# Design review: a minibinder against Dysidea avara protein lev-9-like isoform X1

The target is protein lev-9-like isoform X1 from Dysidea avara.

Target sequence: MPSKPPPCKPITCRPFEPIANGRIEVTGLMYASVAHFTCDPGYYITGSAVRSCDTDGEWNGIEGVCKQLCDERQNIPNAVVTIKP

Starting binder: SPDEREARRLLREIERIYERMARELRRKGRKRDARMARFVFEQYKRLIERAMKRSPREALELARRYKFEMELLYERFLGNQ

Predicted structure:
Amino acid sequence: MPSKPPPCKPITCRPFEPIANGRIEVTGLMYASVAHFTCDPGYYITGSAVRSCDTDGEWNGIEGVCKQLCDERQNIPNAVVTIKP
Amino acid sequence: SPDEREARRLLREIERIYERMARELRRKGRKRDARMARFVFEQYKRLIERAMKRSPREALELARRYKFEMELLYERFLGNQ
């Protein structure tokens, strides 16, 4: 809880480290800034795909990683082939 | 345009702040923090350049904001430890 009248200092959040097998697009580091997590093809995000810099100086949501999808060889033989020769 | 020239000038200032910060962080053995600073700079640059294509005025406003934010990051990493 804030206990004193604060100066008008902006609330900032700590920058992210680059994410392996993906990218993060951040609009800024100040309160209400947004971080968008996008994984490379073949990967999916295990935490929140969108996180915002909250009033406590922390990014909301759940930290995640880009995790590899299952081996697609299991599904390739059954790819839909509706094309005539 | 005057807005484009000023936005580009500010982007160069942002780059200088980043380069000074990264150099100091690496000198102190804080390579992870230097990598984070690089990531932030590259994001700000990309967003300013993207805005420049649509509106030099918007790019200027972003450059002003991001210079301020880069200065705050410098203080966060190196100002008070």

All structures here are computer models, and every effect on binding is predicted from them, not measured.

## 1. Leucine 47 to asparagine

Changing leucine 47 to asparagine in the binder's second helix makes the design rank better. Leu47 only grazes target Val26 and Thr27, whereas Asn47 hydrogen-bonds to the Val26 backbone, so a short amide seems to suit this strand. Binder Gln43 also gains packing against that valine, and binder Arg46 a salt bridge to target Glu25. This becomes the best design so far.

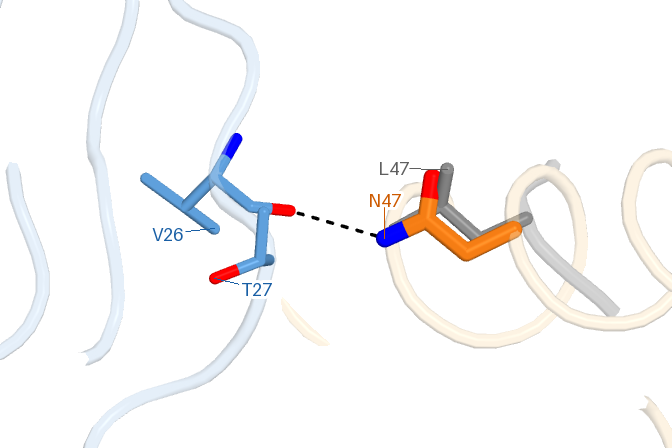
Leucine 47 (gray) to asparagine (orange), with target Val26 and Thr27 in blue. Only one of the repeated predictions is pictured each time, with dashes for its possible hydrogen bonds; the description keeps to bonds found in a majority of the models.

## 2. Arginine 32 to alanine, glutamine 43 to methionine

With arginine 32 changed to alanine and glutamine 43 to methionine, both in helix 2, the variant ranks far worse. Alanine cannot keep Arg32's salt bridge to target Glu17, nor methionine Gln43's hydrogen bonds to the target backbone at Ile24 and Val26. No reliable pose emerges, and either loss could be responsible.

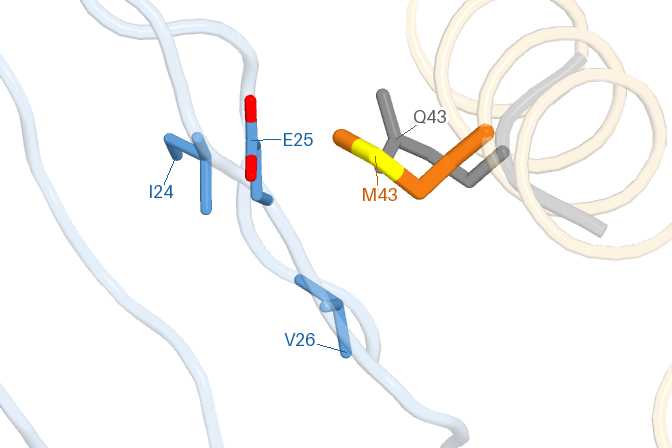
Glutamine 43 to methionine, beside target Ile24, Glu25 and Val26.

## 3. Arginine 76 to aspartate

In helix 3, arginine 76 to aspartate leaves the ranking about the same. Arg76 hydrogen-bonds to target Thr12 and lies against target Arg14, which Asp76 scarcely reaches. Relief of repulsion between the arginines may offset the lost contacts. The change is not kept.

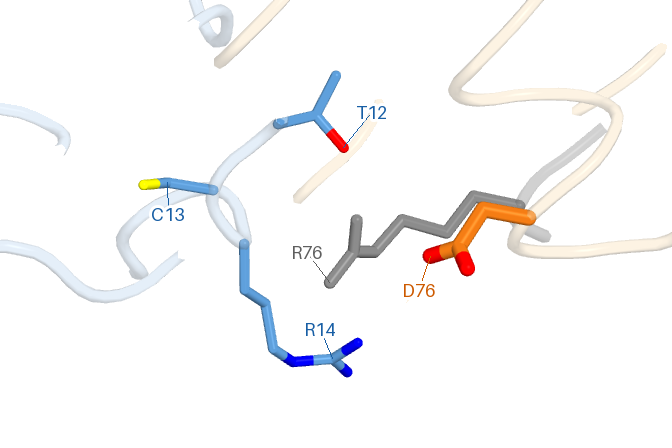
Arginine 76 to aspartate, with target Thr12, Cys13 and Arg14.

## 4. Tyrosine 44 to methionine

Tyrosine 44 to methionine, in helix 2, ranks about level with the best design so far. Tyr44 only brushes target Gly28 and Leu29, and Met44 makes no lasting contact, so there is apparently little to lose. Tyrosine stays.

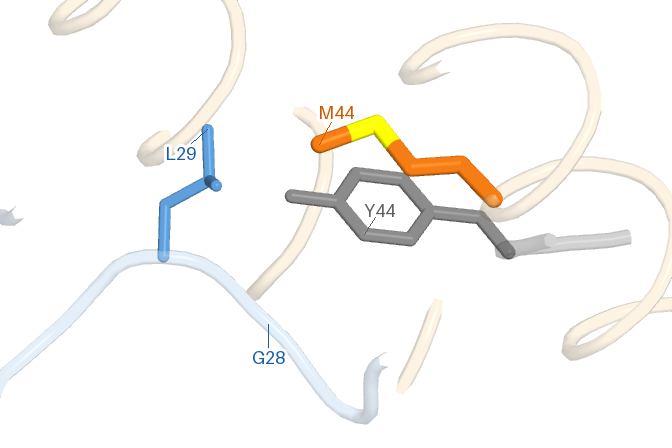
Tyrosine 44 to methionine, near target Gly28 and Leu29.

## 5. Arginine 32 to tyrosine, glutamine 43 to histidine

Pairing arginine 32 to tyrosine with glutamine 43 to histidine makes the modelled interaction much weaker. The binder cannot be placed with confidence. Tyrosine lacks the charge to pair with target Glu17, and histidine, though polar, may not meet the target backbone as glutamine does.

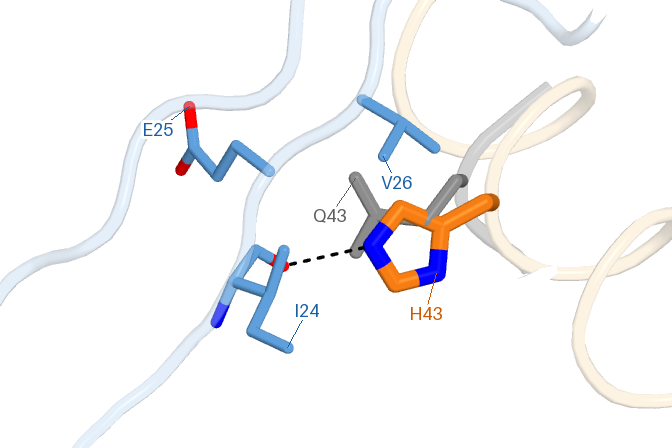
Glutamine 43 to histidine, beside target Ile24, Glu25 and Val26.

## 6. Methionine 36 to phenylalanine, phenylalanine 39 to methionine

A swap within helix 2, methionine 36 to phenylalanine and phenylalanine 39 to methionine, ranks far worse. Beforehand, Met36 rests on target Pro15 and Glu17, and Phe39 on target Ile24; afterwards, the pose is uncertain. Both positions remain hydrophobic, which suggests that shape matters at one or both.

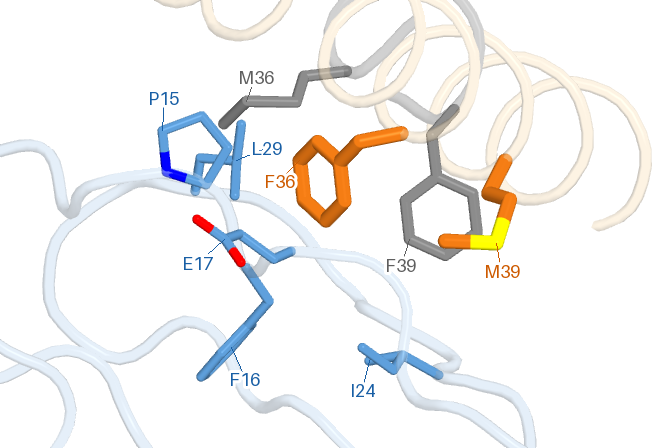
Methionine 36 to phenylalanine and phenylalanine 39 to methionine, with target Pro15, Phe16, Glu17, Ile24 and Leu29.

## 7. Glutamine 43 to alanine

On its own, glutamine 43 to alanine greatly weakens the modelled interaction. It removes the amide that bonds to the backbone of target Ile24 and Val26, and no dependable pose remains. Losing Gln43 could therefore explain variants 2 and 5, whatever binder Arg32 contributes.

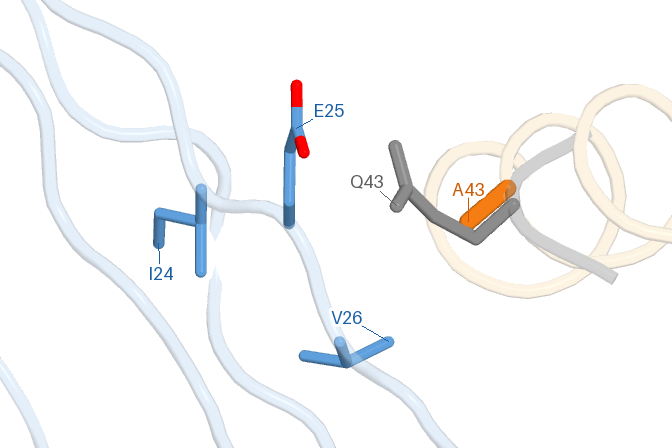
Glutamine 43 to alanine, beside target Ile24, Glu25 and Val26.

## 8. Methionine 36 to glycine, glutamate 69 to phenylalanine

This variant changes methionine 36 to glycine and, in helix 3, glutamate 69 to phenylalanine, and ranks far worse. Glycine gives up the side chain covering target Pro15 and may loosen the helix. Phenylalanine cannot reproduce Glu69's hydrogen bond to the backbone of target Leu29. With no trustworthy pose, these explanations remain tentative.

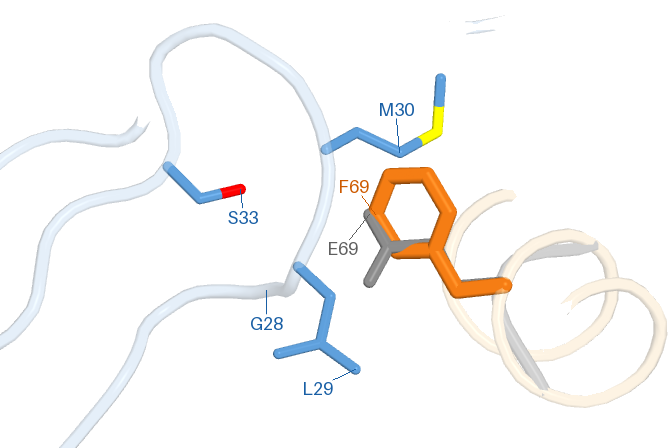
Glutamate 69 to phenylalanine, laid onto the earlier design's pose, with target Gly28, Leu29, Met30 and Ser33.

## 9. Glutamate 24 to arginine, alanine 34 to leucine

Glutamate 24 to arginine in helix 1, with alanine 34 to leucine in helix 2, strengthens the modelled interaction. The contacts do not explain why: neither position steadily touches the target before or after. Binder Gln43 even loses its packing against target Val26, and binder Arg46 its salt bridge to target Glu25. Both changes are carried forward with Asn47.

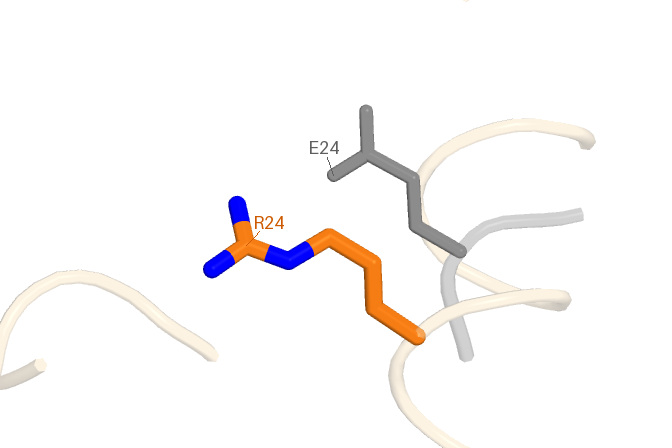
Glutamate 24 to arginine, with no target residue near enough to draw.

## 10. Glutamine 43 to leucine

Glutamine 43 to leucine ranks far worse than the new best design so far. Leucine has similar bulk but cannot make Gln43's hydrogen bond to the backbone of target Ile24, and the binder finds no convincing placement. The amide, more than the size, appears to matter.

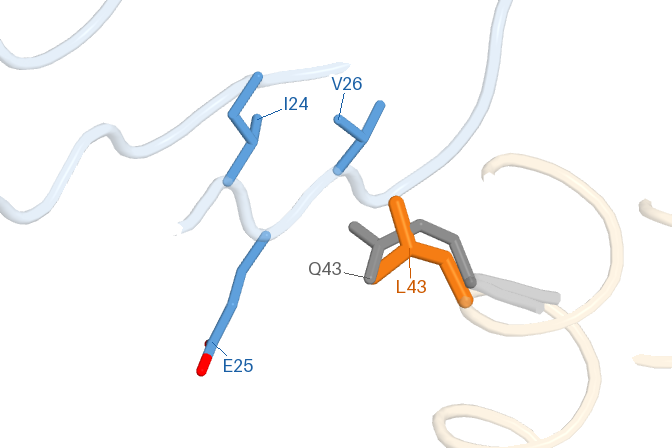
Glutamine 43 to leucine, beside target Ile24, Glu25 and Val26.

## 11. Glutamate 69 to phenylalanine, arginine 76 to methionine

When glutamate 69 goes to phenylalanine and arginine 76 to methionine, the modelled interaction gets much weaker. The binder sits differently: Phe69 meets target Glu25, Thr27 and Val34, while Met76 meets target Val50, Arg51 and Ser52. Losing the hydrogen bonds to target Leu29 and Thr12 may release helix 3 from its original site.

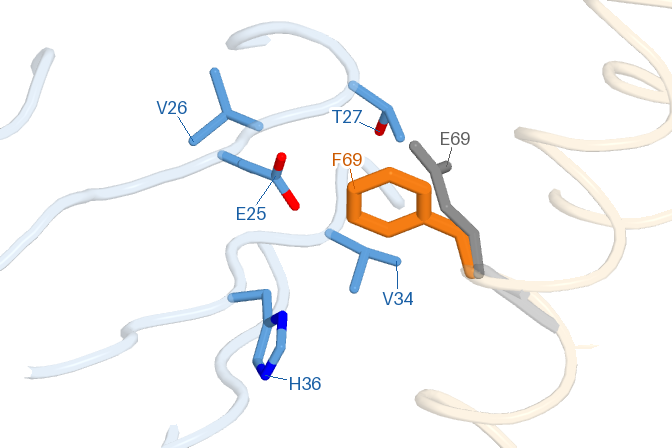
Glutamate 69 to phenylalanine, with the old binder laid onto the variant's pose near target Glu25, Val26, Thr27, Val34 and His36.

## 12. Asparagine 47 to serine, arginine 76 to isoleucine

Combining asparagine 47 to serine with arginine 76 to isoleucine ranks far worse, and leaves the pose unresolved. Serine may be too short to reach the backbone of target Val26, and isoleucine's side chain cannot hydrogen-bond to target Thr12. Their effects cannot be separated.

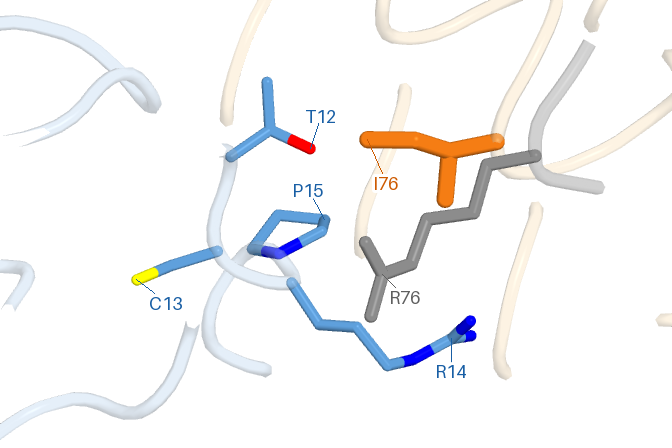
Arginine 76 to isoleucine, with target Thr12 through Pro15.

## 13. Leucine 11 to alanine, arginine 76 to glutamate

Leucine 11 to alanine in helix 1, together with arginine 76 to glutamate, weakens the modelled interaction. Position 76 trades its hydrogen bond to target Thr12 for a salt bridge to target Arg14, while binder Phe77 loses contact with target Pro15. Neither Leu11 nor Ala11 steadily touches the target, but the smaller residue might disturb the binder's own packing.

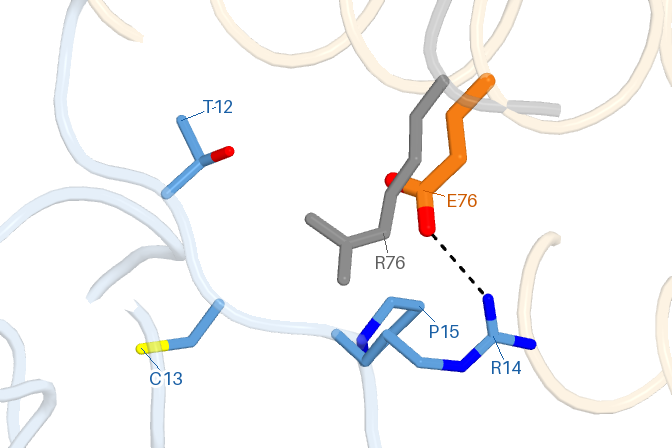
Arginine 76 to glutamate, with target Thr12 through Pro15.

## 14. Methionine 36 to glutamine, glutamate 69 to leucine

With methionine 36 changed to glutamine and glutamate 69 to leucine, the design ranks far worse. No credible complex is predicted. Each change plausibly mismatches its site, offering a polar group to target Pro15 and Phe16, and a hydrocarbon to the backbone of target Leu29.

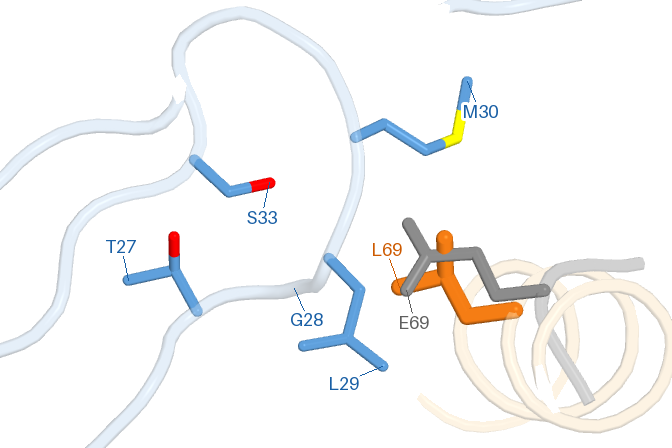
Glutamate 69 to leucine, with target Thr27 through Met30 and Ser33.

## 15. Arginine 32 to glutamine, arginine 76 to phenylalanine

Arginine 32 to glutamine plus arginine 76 to phenylalanine gives a much weaker modelled interaction. Gln32 hydrogen-bonds to target Glu17, but the salt bridges there from binder Arg32 and Arg35 are gone. Phe76 lies against target Arg14 and Pro15 without bonding to Thr12. Lost charge pairing is a plausible cause, though neither change is tested alone.

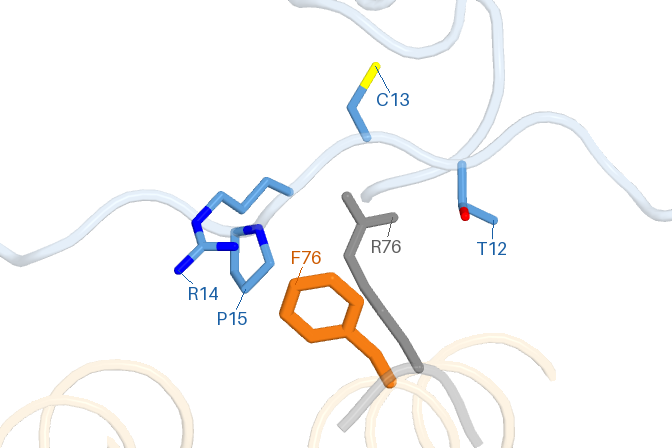
Arginine 76 to phenylalanine, with target Thr12 through Pro15.

## 16. Valine 40 to alanine, arginine 76 to aspartate

Valine 40 to alanine in helix 2, combined with arginine 76 to aspartate, ranks better. Ala40 still touches target Pro15 but no longer Leu29, and Asp76 only skims target Arg14. Binder Met36 gains contact with that arginine, and binder Phe39 shifts from target Glu17 and Pro18 to Pro15 and Val26.

Asp76 alone makes little difference in variant 3, so the gain may come from the smaller Ala40 letting its neighbours resettle, or from the combination. Both changes are kept.

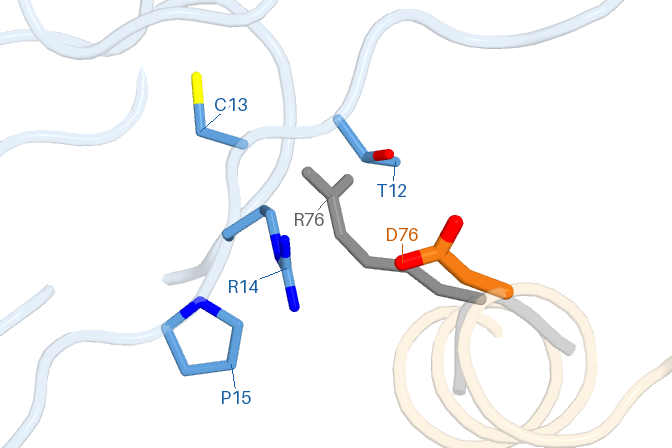
Arginine 76 to aspartate, with target Thr12 through Pro15.

## What this target wants from a binder

Variant 16 is the best overall and ranks far better than the start, with a confidently predicted interface. It carries Arg24, Leu34, Ala40, Asn47 and Asp76.

Final binder: SPDEREARRLLREIERIYERMARRLRRKGRKRDLRMARFAFEQYKRNIERAMKRSPREALELARRYKFEMELLYEDFLGNQ

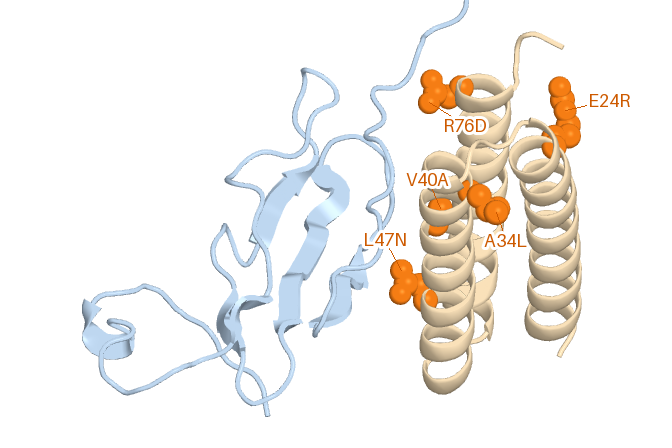
The final complex, with the target pale blue, the binder pale orange and side chains that differ from the start as orange spheres.

The predictions favor amides that hydrogen-bond to the backbone of the target's Ile24–Val26 strand. Binder Gln43 and Asn47 have the clearest support, since single changes test both.

They also appear to favor binder Arg32 and Arg35 pairing with target Glu17, hydrophobic Met36 and Phe39 with a small Ala40 around target Pro15, and Glu69 bonding to the backbone of target Leu29. This evidence is less direct, resting on contacts and paired changes. Binder Arg24 and Leu34 help as a pair, for reasons unknown.

Binder position 76 accepts aspartate or arginine. Every variant with a hydrophobic residue there ranks far worse, though each carries another change, and a salt bridge to target Arg14 does not guarantee a gain. Above all, the predictions argue against replacing Gln43, or trading the binder's other backbone-bonding side chains for nonpolar ones.